Side chain choices in a minibinder for a Bacillota exonuclease

The target is an exonuclease from Bacillota: MVEHRFLAIDFEIANRNMASACSVGIVVFEDGVLVEQFYHLIKPHPTLRRFDEDFIDIHHITPDDVADACEFDALWPSLKPYFEDTYCVAHNAAFDAKVLVSLMNLYDLEDRAFYFVDTVKLSRKVFRFLPNHKLNTVAQALQLNLDHHHALSDSIAAASIVNQLMVLASEFEVKSLCETLGVGIERYVTWE

The starting binder is: DDELERLVRDAMERFDWMLSWPFRLRVAVLAMYLRFQDPSLAGRESELVAVFRRIAEQRERRR

Here is the predicted structure of the unmutated complex.
Amino acid sequence: MVEHRFLAIDFEIANRNMASACSVGIVVFEDGVLVEQFYHLIKPHPTLRRFDEDFIDIHHITPDDVADACEFDALWPSLKPYFEDTYCVAHNAAFDAKVLVSLMNLYDLEDRAFYFVDTVKLSRKVFRFLPNHKLNTVAQALQLNLDHHHALSDSIAAASIVNQLMVLASEFEVKSLCETLGVGIERYVTWE
Amino acid sequence: DDELERLVRDAMERFDWMLSWPFRLRVAVLAMYLRFQDPSLAGRESELVAVFRRIAEQRERRR
Repeated sequence: MVEHRFLAIDFEIANRNMASACSVGIVVFEDGVLVEQFYHLIKPHPTLRRFDEDFIDIHHITPDDVADACEFDALWPSLKPYFEDTYCVAHNAAFDAKVLVSLMNLYDLEDRAFYFVDTVKLSRKVFRFLPNHKLNTVAQALQLNLDHHHALSDSIAAASIVNQLMVLASEFEVKSLCETLGVGIERYVTWE
Repeated sequence: DDELERLVRDAMERFDWMLSWPFRLRVAVLAMYLRFQDPSLAGRESELVAVFRRIAEQRERRR
């Protein structure tokens, strides 16, 4: 793993199938600084192109928005370098990890593992007194000033939570933060 | 402020037995807890942190 580097990832999906991704947002932090940003719309696989209205109401991505986007298999070569030797961060990480693995399997891209840290689990461990552990609630408790008009705002928020906890704990790597706080790093594999 | 010191000591008793985390993190979490329990403490964060630091340092020296 590259020291002092982690990525935060956020998927939006079109329907309840975990492989129905319609957008991906990635931010990369090195040494406490955001150094890279990546956002793309995704045209879902032909078998998964139904958009549930409830999901559109949440993320505002429509079938028309993705009509000219590439599918995930065409996008993966551009994404792959971000995941090399890097811990992944997500709020409710089981969701984003399962979307990622489902896409990798759907397109038969490669056999590999991803290592995820869940900011919900970090929050439940550290901020036991909060009424809920929704991303906005946790960010507000940490007094993070986030730009909610940014397409990558959820990825930035999740990354900023981890970065702030590292600052407060005097930890410089995601792994050592998790060890200090007693929160597990979760391994997800593509052939599962 | 005797009242503030009492509030901080009470919170530290609830929190300290549960965690062996670094000092700065423990102070930040306890300050957030107190503001959540008593919103009138908003805007007094630096006072809370100073009281936490003083009490915690006193306890470490007595051990």

Every structure and outcome here is computed, and no binding has been measured.

What happens when the binder takes R to N at position 24 and A to L at position 28? Prediction: the variant ranks worse, so the starting design remains the incumbent, the best so far. Both positions lie in helix 2. N24 rests against target L168, which R24 only grazes, and L28 meets the same leucine as A28 does. The larger side chain finds no new partner, suggesting that alanine already suffices there.

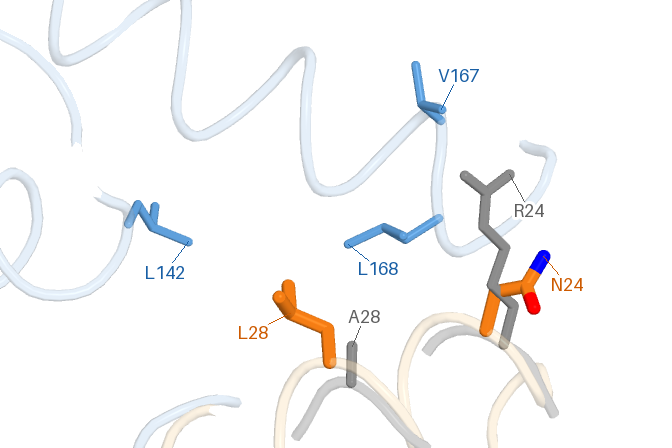
Binder replacements R to N at position 24 and A to L at position 28 beside target V167 and L168, with old side chains gray, new ones orange and target residues blue. The close-ups each come from a single predicted structure, whose polar contacts are dashed; some don't hold up in repeat predictions, and the text doesn't count them.

How does the binder fare with W to M at position 21 and P to I at position 22? Prediction: computed binding goes down sharply, and the variant has no reliable placement on the target. In the incumbent's loop, W21 lies against target K125, V126 and L181, while P22 meets A169 and T180. Losing the broad indole ring, the proline's backbone rigidity or both may unsettle this loop.

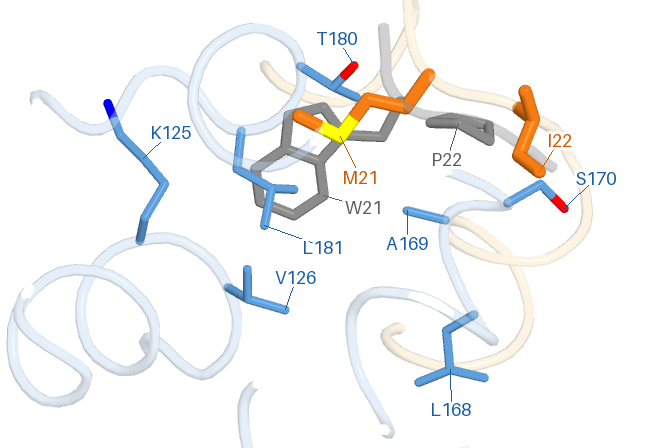
W to M at position 21 and P to I at position 22, near target K125, V126, A169, T180 and L181.

What follows from L to S at position 19, R to I at position 24 and Y to R at position 33? Prediction: affinity decreases greatly, leaving no trustworthy model of the complex. Binder L19, in the loop, has no lasting target contact, and R24 only brushes target V167 and L168. Binder Y33, in helix 2, lies against target F129. Trading that aromatic partner for a charged one is a plausible cost, though the other replacements may contribute.

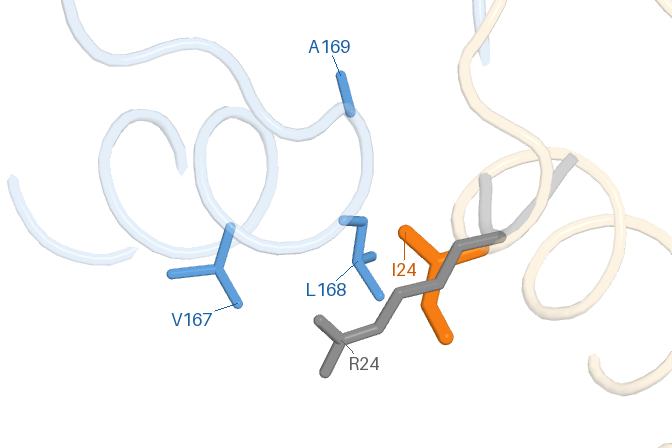
R to I at position 24, overlaid on the incumbent's pose near target V167, L168 and A169.

What about V to I at position 29, M to A at position 32 and F to H at position 36? Prediction: the variant ranks far better and becomes the incumbent. All three lie in helix 2. I29 settles against target V126, which valine hardly reaches. A32 keeps target F127 and meets A141 in place of F129, while H36 retains target F129 and P131. Binder R35 also gains a hydrogen bond to the target's A141 backbone and contact with Q143. A smaller residue at 32 may let the helix sit closer, but the credit belongs to the set.

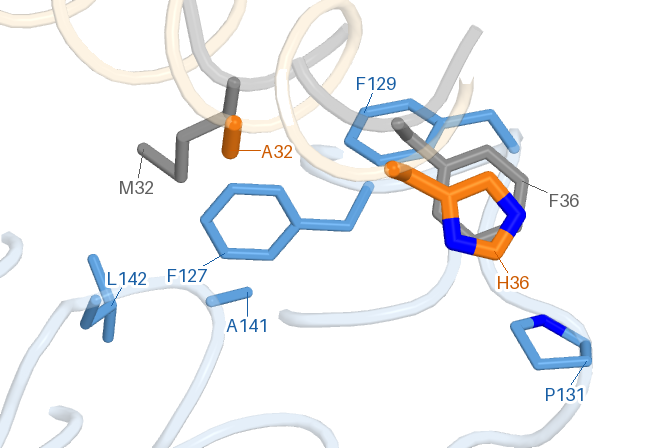
M to A at position 32 and F to H at position 36, with target F127, F129, P131 and A141.

What is the effect of W to F at position 21, L to A at position 25 and A to V at position 32? Prediction: these replacements are expected to hurt badly, and no dependable pose emerges. Besides its packing, the incumbent's W21 forms a hydrogen bond to the target's T180 backbone, and phenylalanine has no ring NH to offer. Alanine at 25 shortens a side chain that rests on target L168, while valine at 32 adds bulk beside target F127 and A141. Any of these could be responsible.

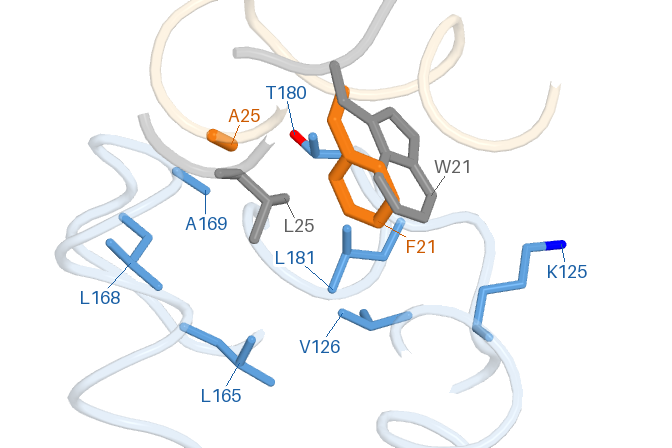
W to F at position 21 and L to A at position 25, overlaid on the incumbent's pose near target K125, V126, L168, T180 and L181.

Where do P to M at position 22 and A to H at position 32 lead? Prediction: the variant ranks far worse, and its position on the target is uncertain. The incumbent's P22 touches target A169, and its A32 fits against target F127 and A141. Methionine probably loosens the loop, and histidine may be too bulky for the space alanine occupies.

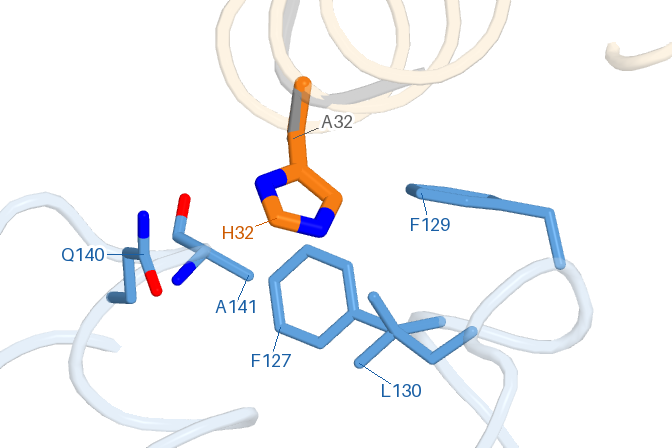
A to H at position 32, overlaid on the incumbent's pose near target F127, F129 and A141.

How do F to W at position 15 and R to L at position 24 compare with the incumbent? Prediction: computed binding goes down. In helix 1, binder W15 meets target F129 just as phenylalanine does, and L24 takes over arginine's contact with target L168. The partners are unchanged, so the contacts do not explain the decline.

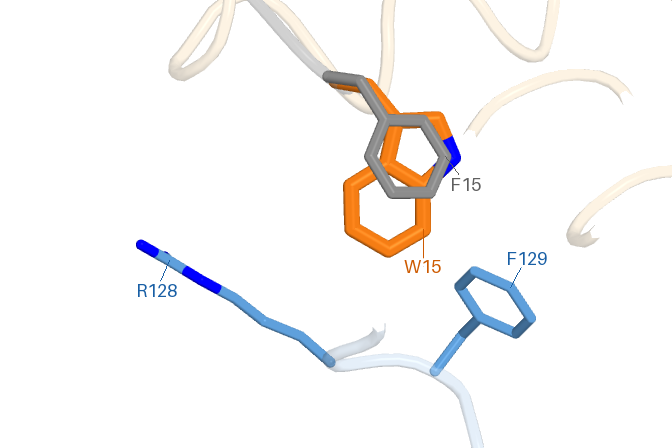
F to W at position 15, beside target R128 and F129.

What comes of I to Y at position 29 and R to L at position 35? Prediction: affinity decreases steeply, with no convincing pose. The incumbent's I29 sits against target V126, where a tyrosine ring may not fit. Its R35 forms hydrogen bonds with target Q143 and the A141 backbone, which a leucine side chain cannot supply. Crowding and lost polar contacts are both possible causes.

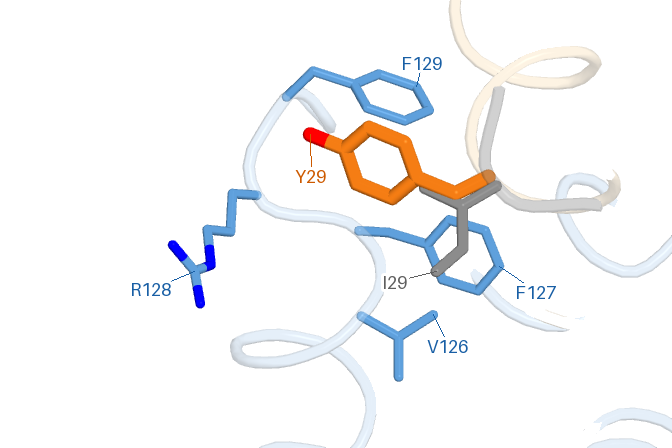
I to Y at position 29, with target V126, F127, R128 and F129.

How does the design respond to R to Q at position 24 and L to M at position 25? Prediction: it ranks worse. Binder Q24 still touches target L168. M25 keeps both the packing and the backbone hydrogen bond with that leucine, and also reaches target L165, A169 and L181. The wider reach does not pay off in this pair, perhaps because methionine is more flexible or because arginine matters at 24.

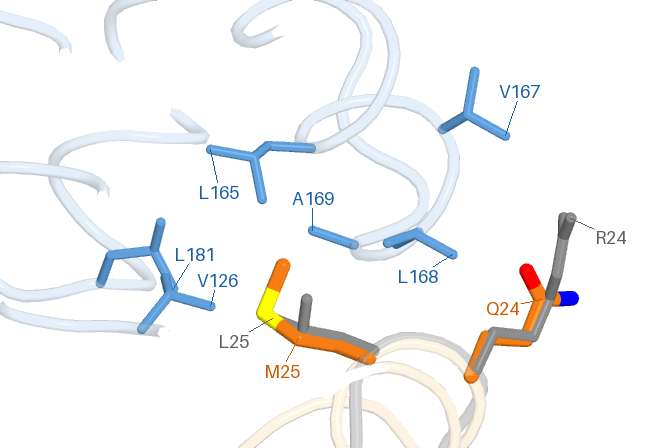
R to Q at position 24 and L to M at position 25, near target L165, L168, A169 and L181.

What happens with F to W at position 15, I to L at position 29 and Y to I at position 33? Prediction: computed binding falls a long way. Binder W15 and I33 both stay against target F129, and L29 touches target F127 as well as V126. However, binder A32 loses its contact with F127. The new shapes may shift helix 2, and position 33 no longer offers F129 an aromatic ring.

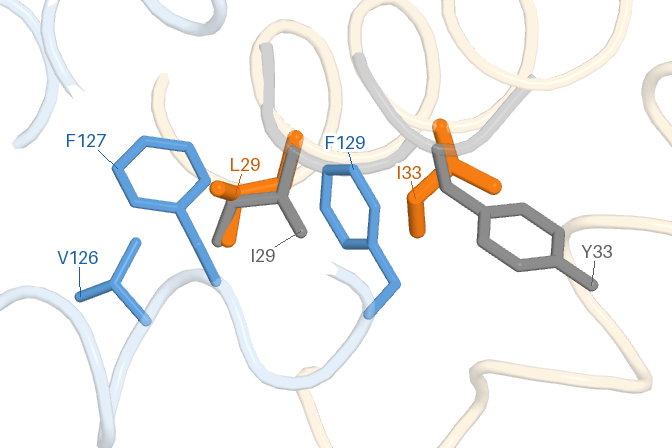
I to L at position 29 and Y to I at position 33, with target V126, F127 and F129.

What do V to A at position 27 and A to V at position 31 bring? Prediction: they are expected to help, and this variant is the new incumbent. Position 27 in helix 2 has no regular target contact with either residue. Binder V31 just reaches target Q143, while binder R35 loses its hydrogen bond to the target's A141 backbone. These contacts do not account for the gain, which might arise within the binder itself.

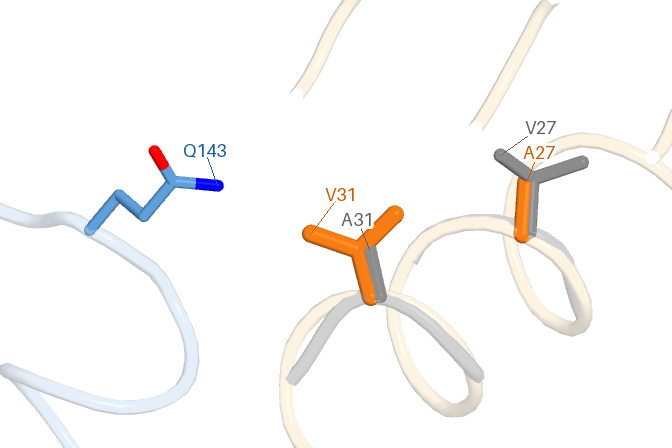
V to A at position 27 and A to V at position 31, shown with target Q143.

What results from W to D at position 17, E to T at position 45 and Q to E at position 58? Prediction: the ranking is about level, and the incumbent stays. In the binder's loop, D17 forms a salt bridge with target R128, where tryptophan only packs. Binder R14 gains a backbone hydrogen bond to R128, and F15 now rests against it. Binder T45, in helix 3, and R35 gain hydrogen bonds to target Q143, while position 58 remains out of contact. These added interactions bring no net advantage.

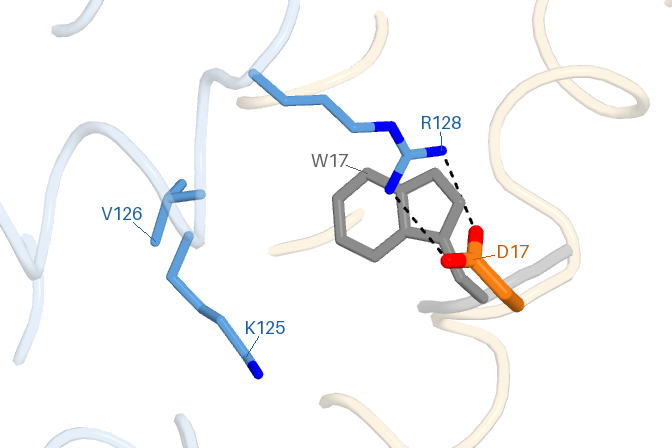
W to D at position 17, near target K125, V126 and R128.

How does the binder do with P to A at position 22, R to K at position 24 and A to G at position 32? Prediction: it ranks far worse. Binder A22 and K24 keep their respective target partners, A169 and L168. G32 only skims target F129, whereas alanine sits against F127, F129 and A141, and binder W21 loses target K125. Glycine probably leaves a gap and weakens the helix, while losing proline may relax the loop.

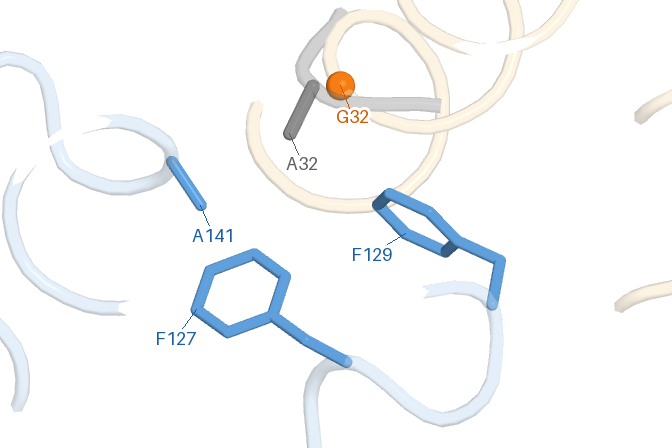
A to G at position 32, with target F127, F129 and A141.

What about W to D at position 17 with M to L at position 18? Prediction: affinity increases, and the variant takes over as incumbent. Binder D17 again pairs its negative charge with target R128, and binder R14 and F15 again engage that arginine. L18 lightly touches it too, whereas methionine in this loop position has no stable target contact. Because the earlier variant with D17 only draws level, the salt bridge alone cannot be credited. L18 may contribute, or the earlier replacements at 45 and 58 may mask a benefit.

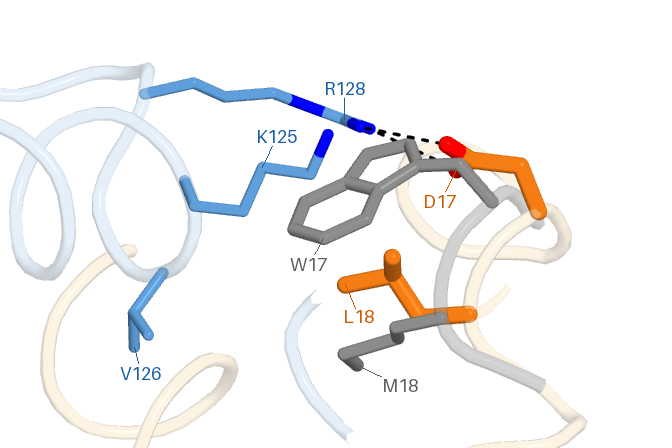
W to D at position 17 and M to L at position 18, near target K125, V126 and R128.

What follows from F to S at position 15 and D to Q at position 17? Prediction: computed binding goes down. Small, polar S15 gives up phenylalanine's contacts with target R128 and F129, and neutral Q17 gives up the salt bridge. Binder R14 loses its backbone hydrogen bond to R128 as well. Together these losses suggest that holding this target arginine is worthwhile.

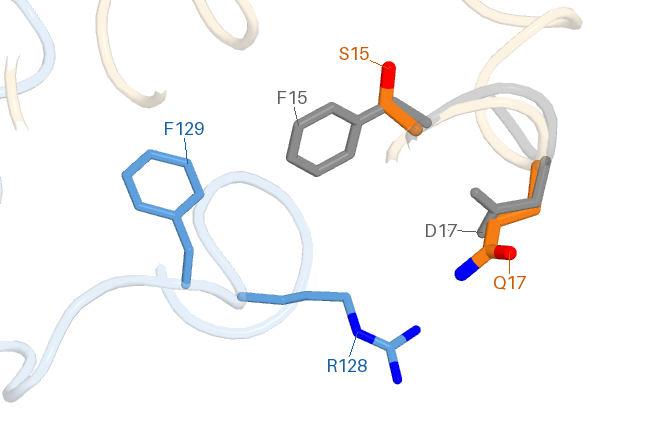
F to S at position 15 and D to Q at position 17, beside target R128 and F129.

What is the effect of L to Y at position 18, Q to L at position 37 and E to T at position 45? Prediction: affinity is essentially unchanged, so the incumbent stands. Binder Y18 lies against target R128 and forms a hydrogen bond to the target's K125 backbone. Position 37 in helix 2 still makes no consistent contact. Binder T45 touches target Q143 less than glutamate does, while R35 gains contact with it. Small gains and losses may cancel.

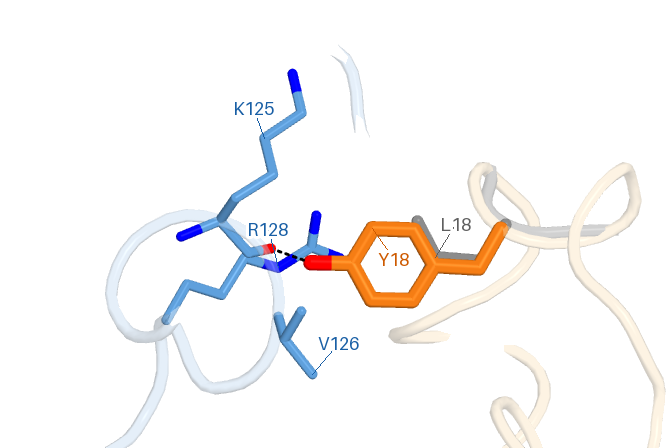
L to Y at position 18, near target K125, V126 and R128.

The best design overall carries D17, L18, A27, I29, V31, A32 and H36. It ranks far better than the start, and its interface is predicted with confidence: DDELERLVRDAMERFDDLLSWPFRLRAAILVAYLRHQDPSLAGRESELVAVFRRIAEQRERRR

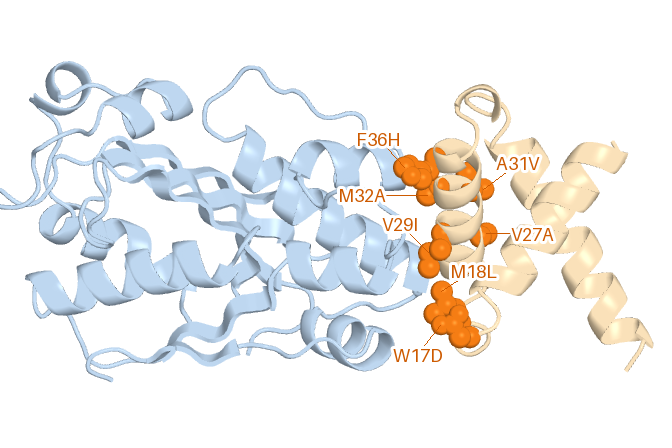
The whole final complex, with the target pale blue, the binder pale orange and the side chains that differ from the start as orange spheres.

Since replacements come in groups, the lessons for single positions are inferences. The predictions favor a largely nonpolar face fitted to two target patches. At the first, binder W21 lays a large ring across target K125, V126 and L181, and rigid P22 meets target A169. Binder R24, L25 and small A28 surround target L168, with L25 adding a backbone hydrogen bond. At the second, binder I29 offers a branched nonpolar side chain to target V126, A32 fits against target F127, F129 and A141, and the rings of F15, Y33 and H36 gather around target F129.

At the edges, the predictions favor acidic D17, together with L18, beside target R128, while binder E45 rests against target Q143. They disfavor variants that replace binder W21, P22 or R24, remove the ring at 15 or 33, or make position 32 larger or smaller than alanine. Extra contacts alone are a poor guide, since several variants gain them without ranking better.